User: My target is a GST N-terminal domain-containing protein: MAIEYVTGKNKGRVVLYALSTCGWCNKTKELLREMGIEFSYIYVDLLDGQGREDVISAMEKWNPRGSFPTLVINDKHCIVGFHEDEIREALGK

The starting binder is a nanobody: QLQLVESGGGLVQAGGSMRLSCAASRNIIFFPTGWHRQAPGKQRELVAKIDLHRTYYADSVKGRFTISRDNTKNTVYLQMNSLKVEDTAVYYCAAALLHDDEPYWGQGTQVTVSS

A model of the two together, with the target as the first chain:
Amino acid sequence: MAIEYVTGKNKGRVVLYALSTCGWCNKTKELLREMGIEFSYIYVDLLDGQGREDVISAMEKWNPRGSFPTLVINDKHCIVGFHEDEIREALGK
Amino acid sequence: QLQLVESGGGLVQAGGSMRLSCAASRNIIFFPTGWHRQAPGKQRELVAKIDLHRTYYADSVKGRFTISRDNTKNTVYLQMNSLKVEDTAVYYCAAALLHDDEPYWGQGTQVTVSS
């Protein structure tokens, strides 16, 4: 599936925009799993048509460069790229 | 662009049940989608919303209404049980694409609950 849900601690709406072939996206995903965070991740490259365009447009509101990974927290805070220290500070431990 | 088409409304006796459908013209699984209603002389109010794996219900419908989604059909449903006359309204489907300032709205479907 292009869109996946991971159970965990509720830290609000946590969305990871990713590509299925992106190593840094995988590192970000695994860090969130390790931290036990509830989140959704989206493999944008596995979406198609207008649905993909809508998701890209939503992501680009936060990251105009359109680069991956892009992590959006509570529709307020965005972390572009794999930045372990920033992710840990924003989401807990 | 995005089109939302409601169906399933009509006339029903109080205590009855009805299911509304909202068919989207494309995949909306990522986007908050829900049902609003507007009774004559009242402001439009949120009834139920589904956002990823989370659901929300207005207090007036909690326990009686259930929102659900069929991801394979790009369709959101509102199952309405134990209907009351006060549930009479035009029901609108809405989806927030998050890159737009305003949600997309359907044209509405009338629900009339008679005593």

Where does it sit?

Reply: Its CDR1 and CDR3 loops meet a target helix around Asp54, and CDR1 also reaches hydrophobic residues including the target's Ile3 and Val15. CDR2 faces the target's Tyr5, Arg13 and Glu38. Numbering runs sequentially along each chain, without an antibody scheme. All structures and outcomes here are computed, not measured by experiment.

User: Is the Leu52→Arg candidate worse at binding than the starting design?

Reply: Yes, it is predicted to be far worse. Leu52 in CDR2 only grazes the target's Arg13, Val15 and Ser40, and the arginine version has no reliable pose. A positive charge beside target Arg13 may be repelled.

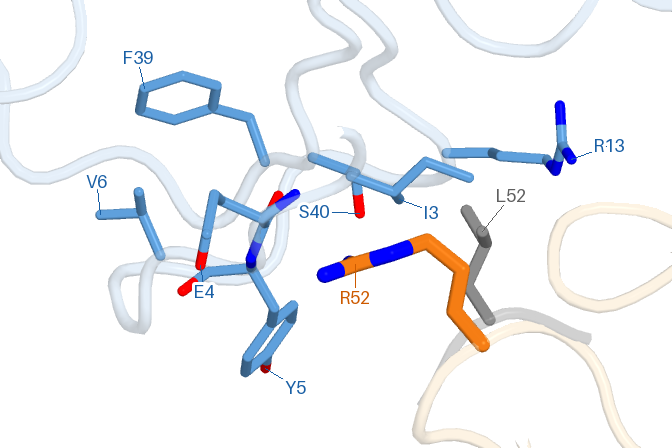
Leu52→Arg is laid onto the earlier pose, with the old side chain gray, the new one orange, and target residues including Arg13 and Ser40 blue. Only one of the repeated predictions is pictured each time, with dashes for its possible hydrogen bonds; the text goes by what most predictions agree on, which may be fewer bonds.

User: Identify the impact of Phe30→Asp on binding strength.

Reply: Predicted binding falls sharply. Phe30 in CDR1 rests against the target's Ile3, Val15, Tyr17, Ile42 and Val55, with a backbone hydrogen bond to Arg13. Aspartate yields no dependable pose, probably because burying a charge in this greasy patch is costly.

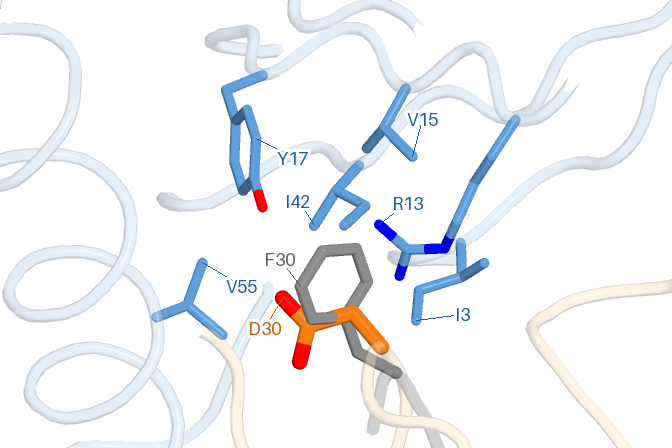
Phe30→Asp is shown with target Ile3, Val15, Tyr17, Ile42 and Val55.

User: Do Arg26→Tyr, Leu52→Trp and Leu97→Asp together make the binder stick better?

Reply: No, predicted binding is far worse. Arg26 in CDR1 forms a salt bridge with target Asp54, which Leu97 in CDR3 brushes. The candidate cannot be placed confidently. Losing the bridge, crowding position 52 or adding a repelling charge could each contribute.

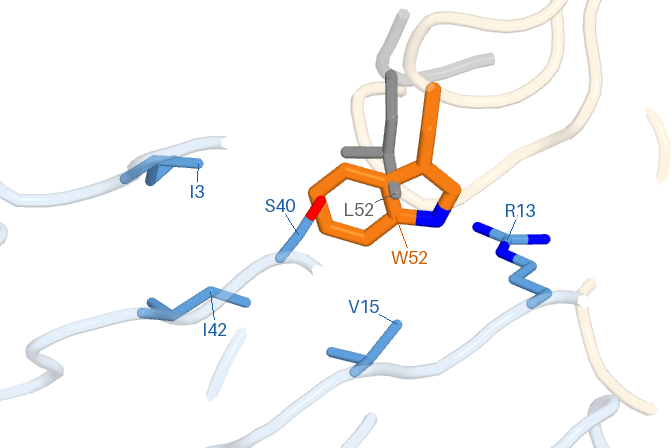
Leu52→Trp is shown with target Arg13, Val15 and Ser40.

User: What verdict would you give Ile29→Ala?

Reply: Neutral; predicted binding is about flat, so the starting design remains the current lead. Ile29 in CDR1 leans on target Ile3, while alanine hardly reaches it, suggesting that this contact contributes little.

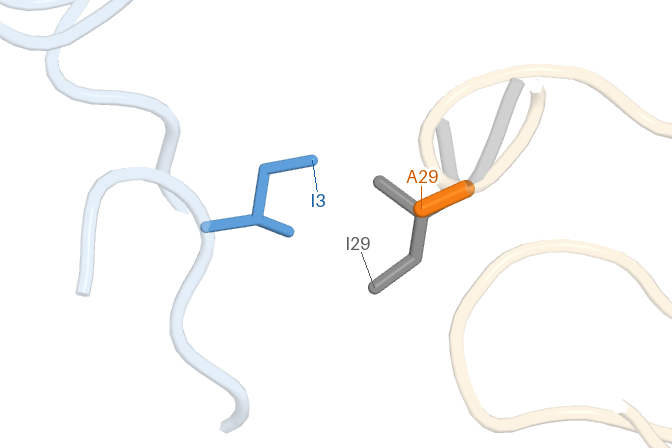
Ile29→Ala is shown beside target Ile3.

User: Is the candidate with Arg26→Asn, Arg54→Gly and Leu98→Ile worse than the current lead?

Reply: Yes, far worse in the prediction, with no trustworthy pose. It removes the arginines that pair with target Asp54 and Glu38, whereas Leu98 in CDR3 makes only glancing contacts. The lost charges are plausible causes, but the effects are not separated here.

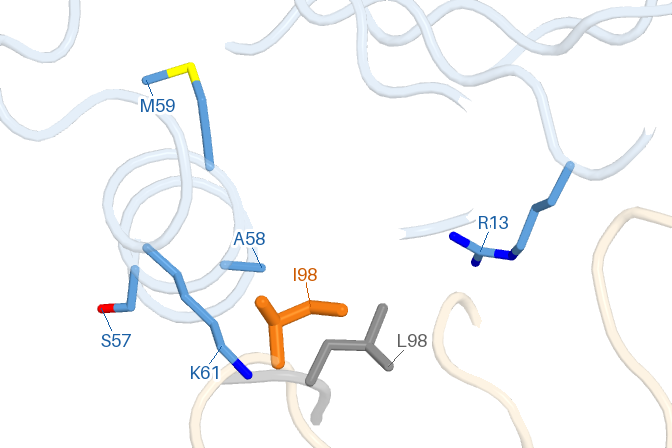
Leu98→Ile is laid onto the earlier pose near target Arg13, Ala58 and Lys61.

User: How does His53→Gly affect binding strength?

Reply: Predicted binding increases, making this the current lead. His53 in CDR2 lies against target Tyr5, which glycine scarcely touches. However, neighbouring Leu52 gains packing against target Ile3 and Val15 and a backbone hydrogen bond to Ser40. Glycine's flexibility may let the loop settle closer.

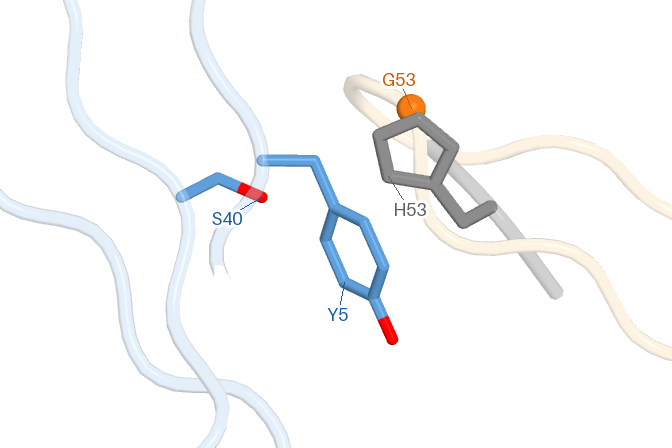
His53→Gly is shown with target Tyr5 and Ser40.

User: Do Arg26→Trp, Ile29→Gln and Gly53→Asp improve binding?

Reply: No, modelled binding is far worse, and no convincing pose emerges. Tryptophan cannot replace the salt bridge to target Asp54, and aspartate makes CDR2 more acidic and less flexible. No single substitution can be assigned the blame.

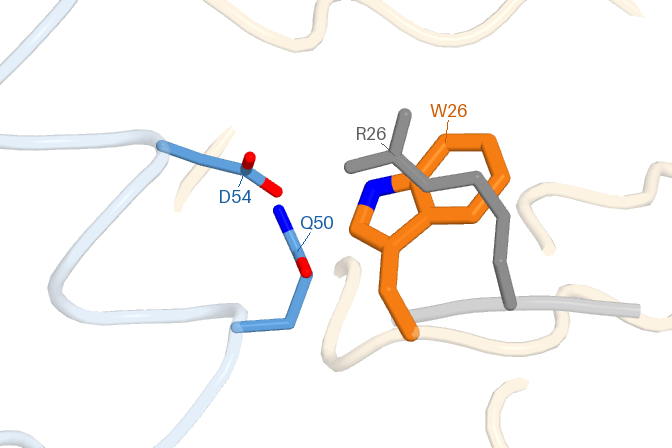
Arg26→Trp is shown with target Gln50 and Asp54.

User: What is your verdict on Leu52→His?

Reply: Unfavourable; predicted binding drops steeply. In the current lead, Leu52 nestles against target Ile3, Val15, Ser40 and Ile42. Histidine gives no reliable pose, perhaps because a polar ring suits this largely hydrophobic surface poorly.

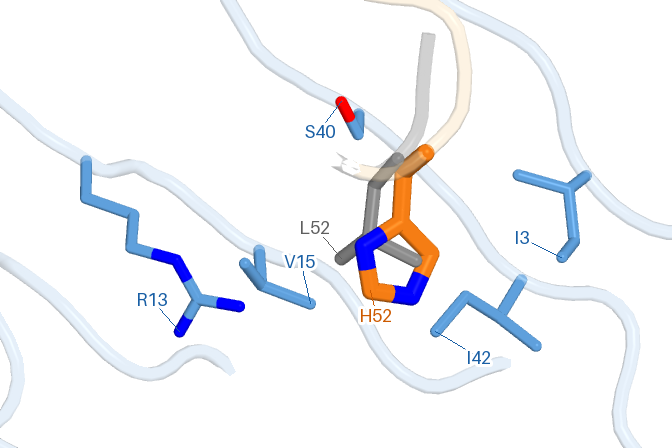
Leu52→His is laid onto the earlier pose among target Ile3, Val15, Ser40 and Ile42.

User: Is Arg26→Gln worse than the current lead?

Reply: Yes, it is predicted to be far worse. Arg26 lies along target Gln50 while pairing with Asp54. Glutamine can form hydrogen bonds but no salt bridge, which may be why the binder's placement becomes uncertain.

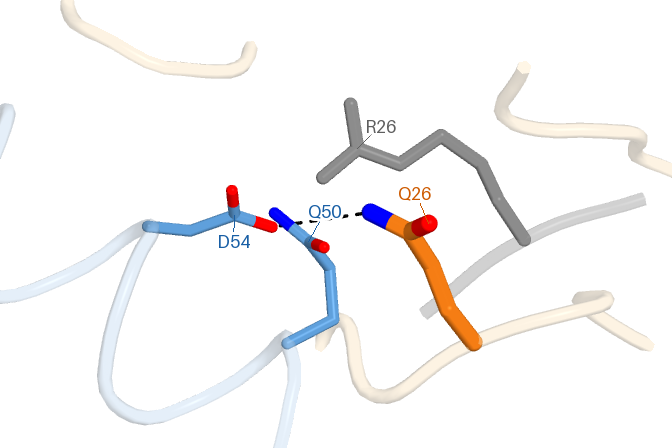
Arg26→Gln is shown with target Gln50 and Asp54.

User: Identify the impact of Phe30→Gln.

Reply: Computed binding strength decreases greatly. Phenylalanine contacts target Ile42 and Val55, whereas glutamine packs against and hydrogen-bonds to target Tyr17, with a backbone hydrogen bond to Arg13. Binder Asn27 and Leu98 gain contacts, but Arg26 and Phe31 lose their hold on target Asp54. The new polar bonds apparently cannot repay the lost packing and salt bridge.

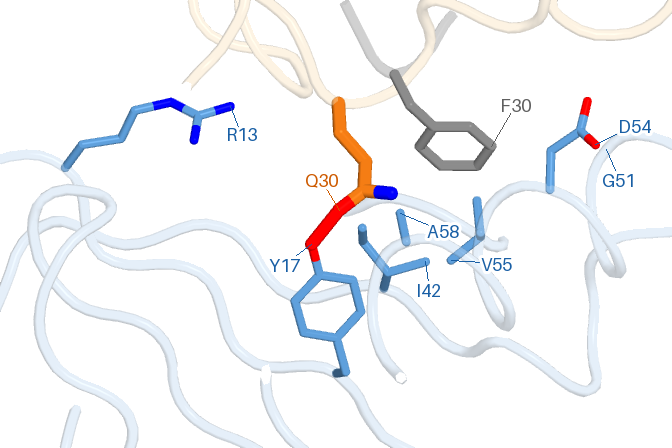
Phe30→Gln is shown with target Arg13, Tyr17, Ile42 and Val55.

User: Does Arg54→Asn make the binder stick better?

Reply: No, predicted binding is far worse. Arg54 in CDR2 rests on target Tyr5, hydrogen-bonds to Asn10 and forms a salt bridge with Glu38. Asparagine leaves no dependable pose, probably lacking both the reach and the charge.

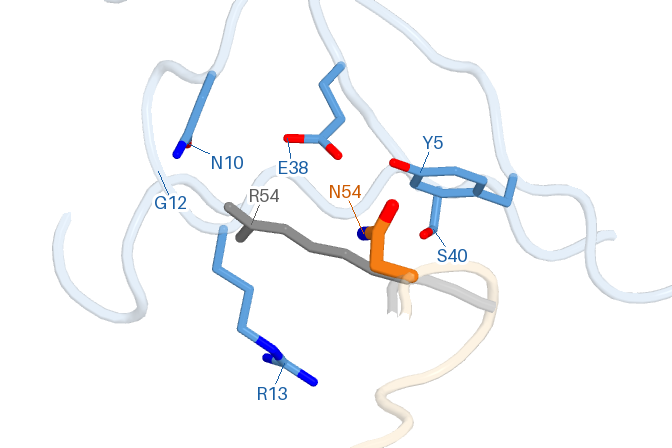
Arg54→Asn is laid onto the earlier pose near target Tyr5, Asn10 and Glu38.

User: What verdict would you give Asp51→Glu, His99→Phe and Asp100→Ser together?

Reply: Unfavourable; predicted binding goes down. Glu51 in CDR2 keeps the salt bridge to target Arg13. In CDR3, Phe99 meets target Ala58 and Asp75 where histidine has no steady contact, and position 100 stays unengaged. Binder Phe30 replaces Phe31 against target Asp54, and binder Arg54 loses its hydrogen bond to target Asn10. Which substitution is responsible remains unclear.

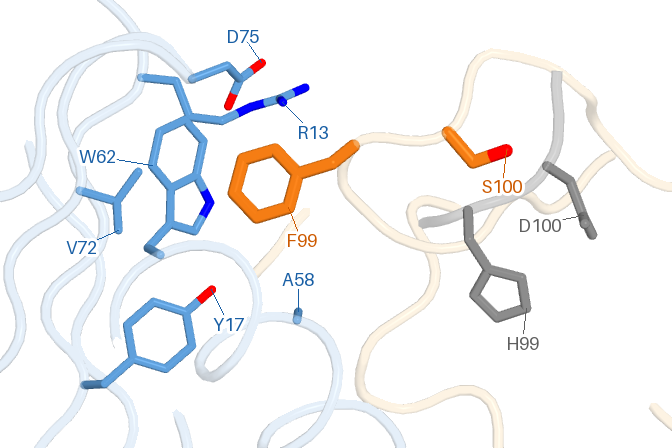
His99→Phe and Asp100→Ser are shown near target Ala58, Trp62 and Asp75, with the old binder laid onto the new pose.

User: Is Arg54→His worse than the current lead?

Reply: Yes, far worse by prediction, with no well-defined pose. Like asparagine, histidine is shorter than arginine and usually neutral, so it probably cannot maintain the links to target Glu38 and Asn10.

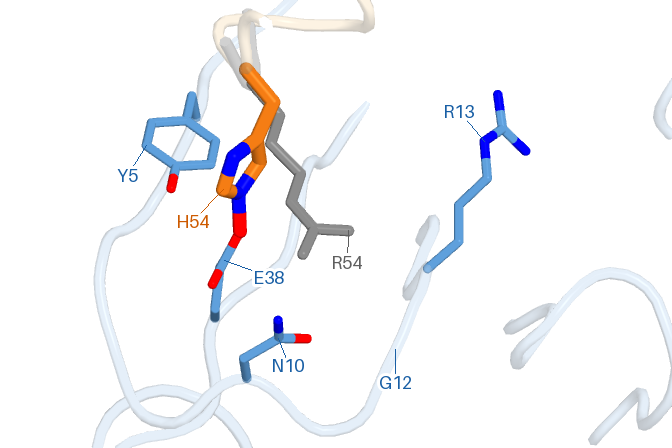
Arg54→His is shown with target Tyr5, Asn10 and Glu38.

User: What does Pro32→Thr do to binding strength?

Reply: Predicted binding increases, and Thr32 joins Gly53 in the current lead. Pro32 in CDR1 has no lasting target contact, while threonine lightly touches target Arg13. Binder Asp51 and Arg54 now pack against that arginine, and Phe30 takes over from Phe31 at target Asp54, although Leu52 loses some packing. Removing proline's rigidity may let the loops adjust.

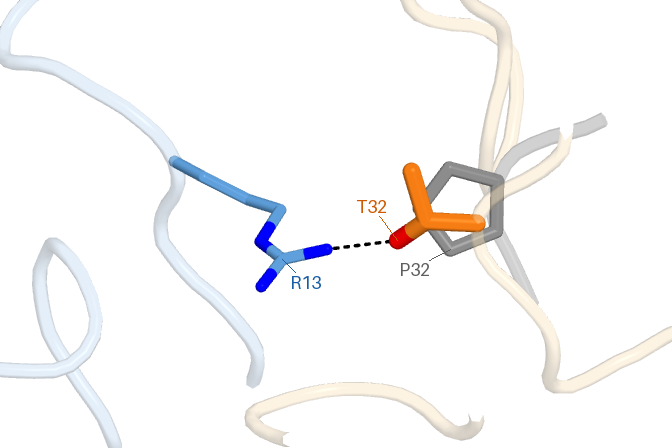
Pro32→Thr is shown beside target Arg13.

User: Does Arg26→Lys help the binder stick?

Reply: No, modelled binding is far worse, and the pose is uncertain. Lysine keeps the positive charge, so charge alone seems insufficient. Arginine's flat guanidinium group, with its several hydrogen-bond donors, may be needed at target Gln50 and Asp54.

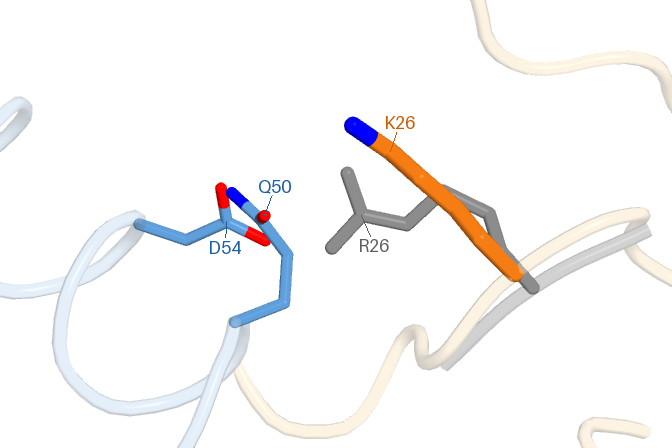
Arg26→Lys is shown with target Gln50 and Asp54.

User: How would you judge Ile29→Asp, Phe30→Tyr and Gly53→His together?

Reply: Favourable; predicted binding goes up, and all three enter the current lead. Position 29 trades a faint contact with target Ile3 for one with Met1. Tyr30 retains packing against target Ile3, Gly51 and Val55, though not Ile42, Leu47 or Asp54. His53 regains target Tyr5, while binder Leu52 shifts from target Val15 and Ser40 to Arg13. These contacts do not clearly explain the gain, and no one substitution can take the credit.

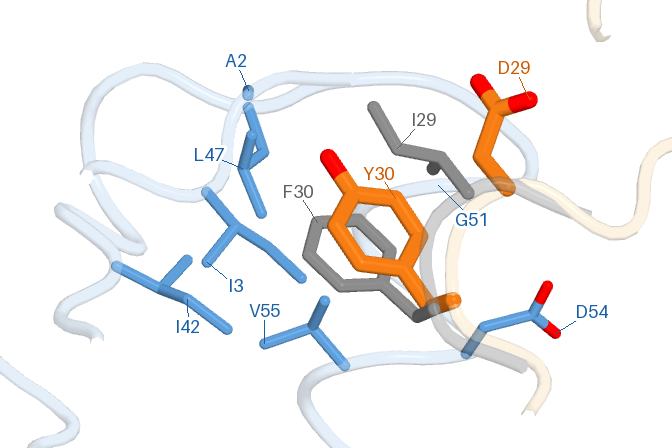
Phe30→Tyr and Ile29→Asp are shown with target Ile3, Gly51 and Val55.

User: Is His53→Phe worse than the current lead?

Reply: Yes, it is predicted to be far worse. Phenylalanine leaves target Tyr5 for Ile3, Val15 and Ser40, and binder Leu52 moves from target Arg13 to Ile3. The more hydrophobic ring may draw CDR2 into a poorer arrangement despite its new contacts.

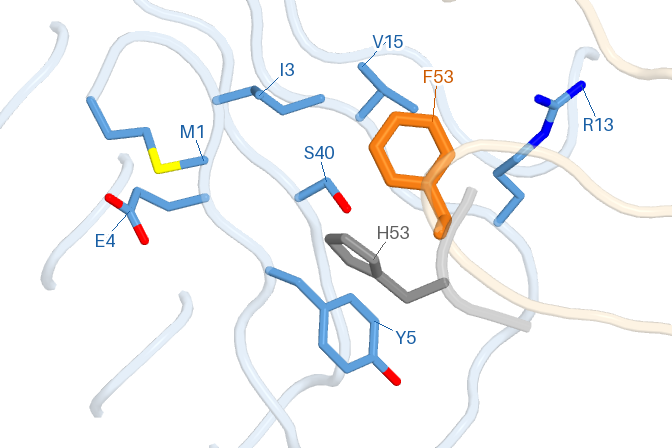
His53→Phe is shown with target Ile3, Tyr5, Val15 and Ser40.

User: Identify the impact of His53→Gln.

Reply: Predicted binding is essentially unaffected, so the current lead keeps His53. Glutamine also lies against target Tyr5, suggesting that this contact does not require a ring on the binder.

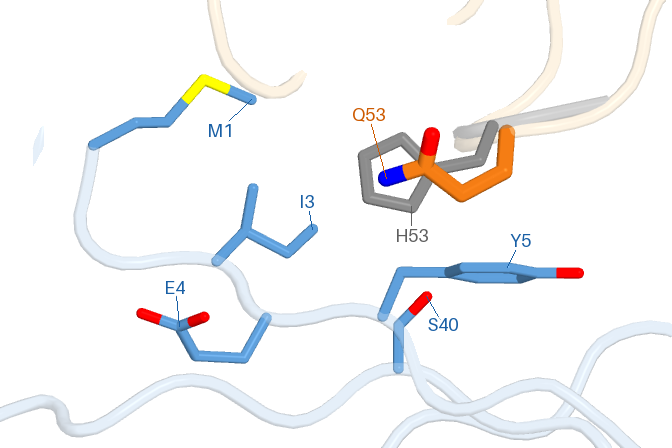
His53→Gln is shown with target Ile3, Tyr5 and Ser40.

User: Which design ranks best overall?

Reply: The one carrying Ile29→Asp, Phe30→Tyr and Pro32→Thr, with position 53 back at histidine. It has a confidently modelled interface and is predicted to bind far better than the start: QLQLVESGGGLVQAGGSMRLSCAASRNIDYFTTGWHRQAPGKQRELVAKIDLHRTYYADSVKGRFTISRDNTKNTVYLQMNSLKVEDTAVYYCAAALLHDDEPYWGQGTQVTVSS

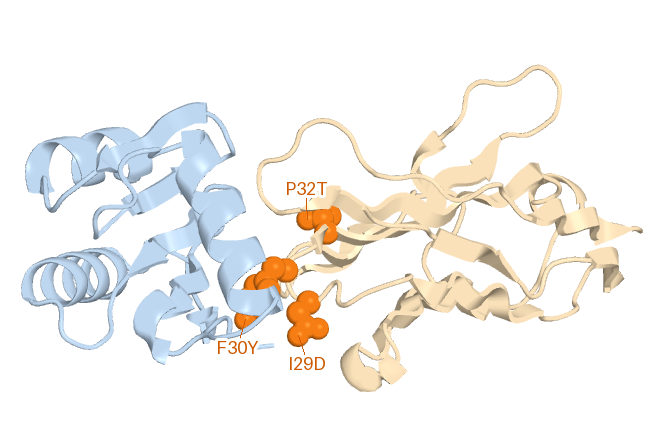
The whole final complex shows the target in pale blue and the binder in pale orange, with side chains that differ from the start as orange spheres.

User: What does this target want from a binder?

Reply: The predictions favour arginine at binder positions 26 and 54, pairing with target Asp54 and Glu38 respectively. They also favour an aromatic ring at 30, against target Ile3 and Val55. Target Arg13 is held by a salt bridge from binder Asp51, a hydrogen bond from Thr32 and packing from Leu52.

In the best design, CDR3 contributes too. Leu97 rests on target Asp54 and Ala58, His99 hydrogen-bonds to target Tyr17 and Asp75 while lying against Trp62, and Asp100 pairs with target Lys61. None of these binder positions is varied alone, so their preferences are less certain.

Position 29 appears tolerant, and 53 accepts glycine, histidine or glutamine depending on its surroundings. The predictions argue against replacing either arginine, even with lysine at 26, against aspartate or glutamine at 30, against arginine or histidine at 52, and against phenylalanine at 53.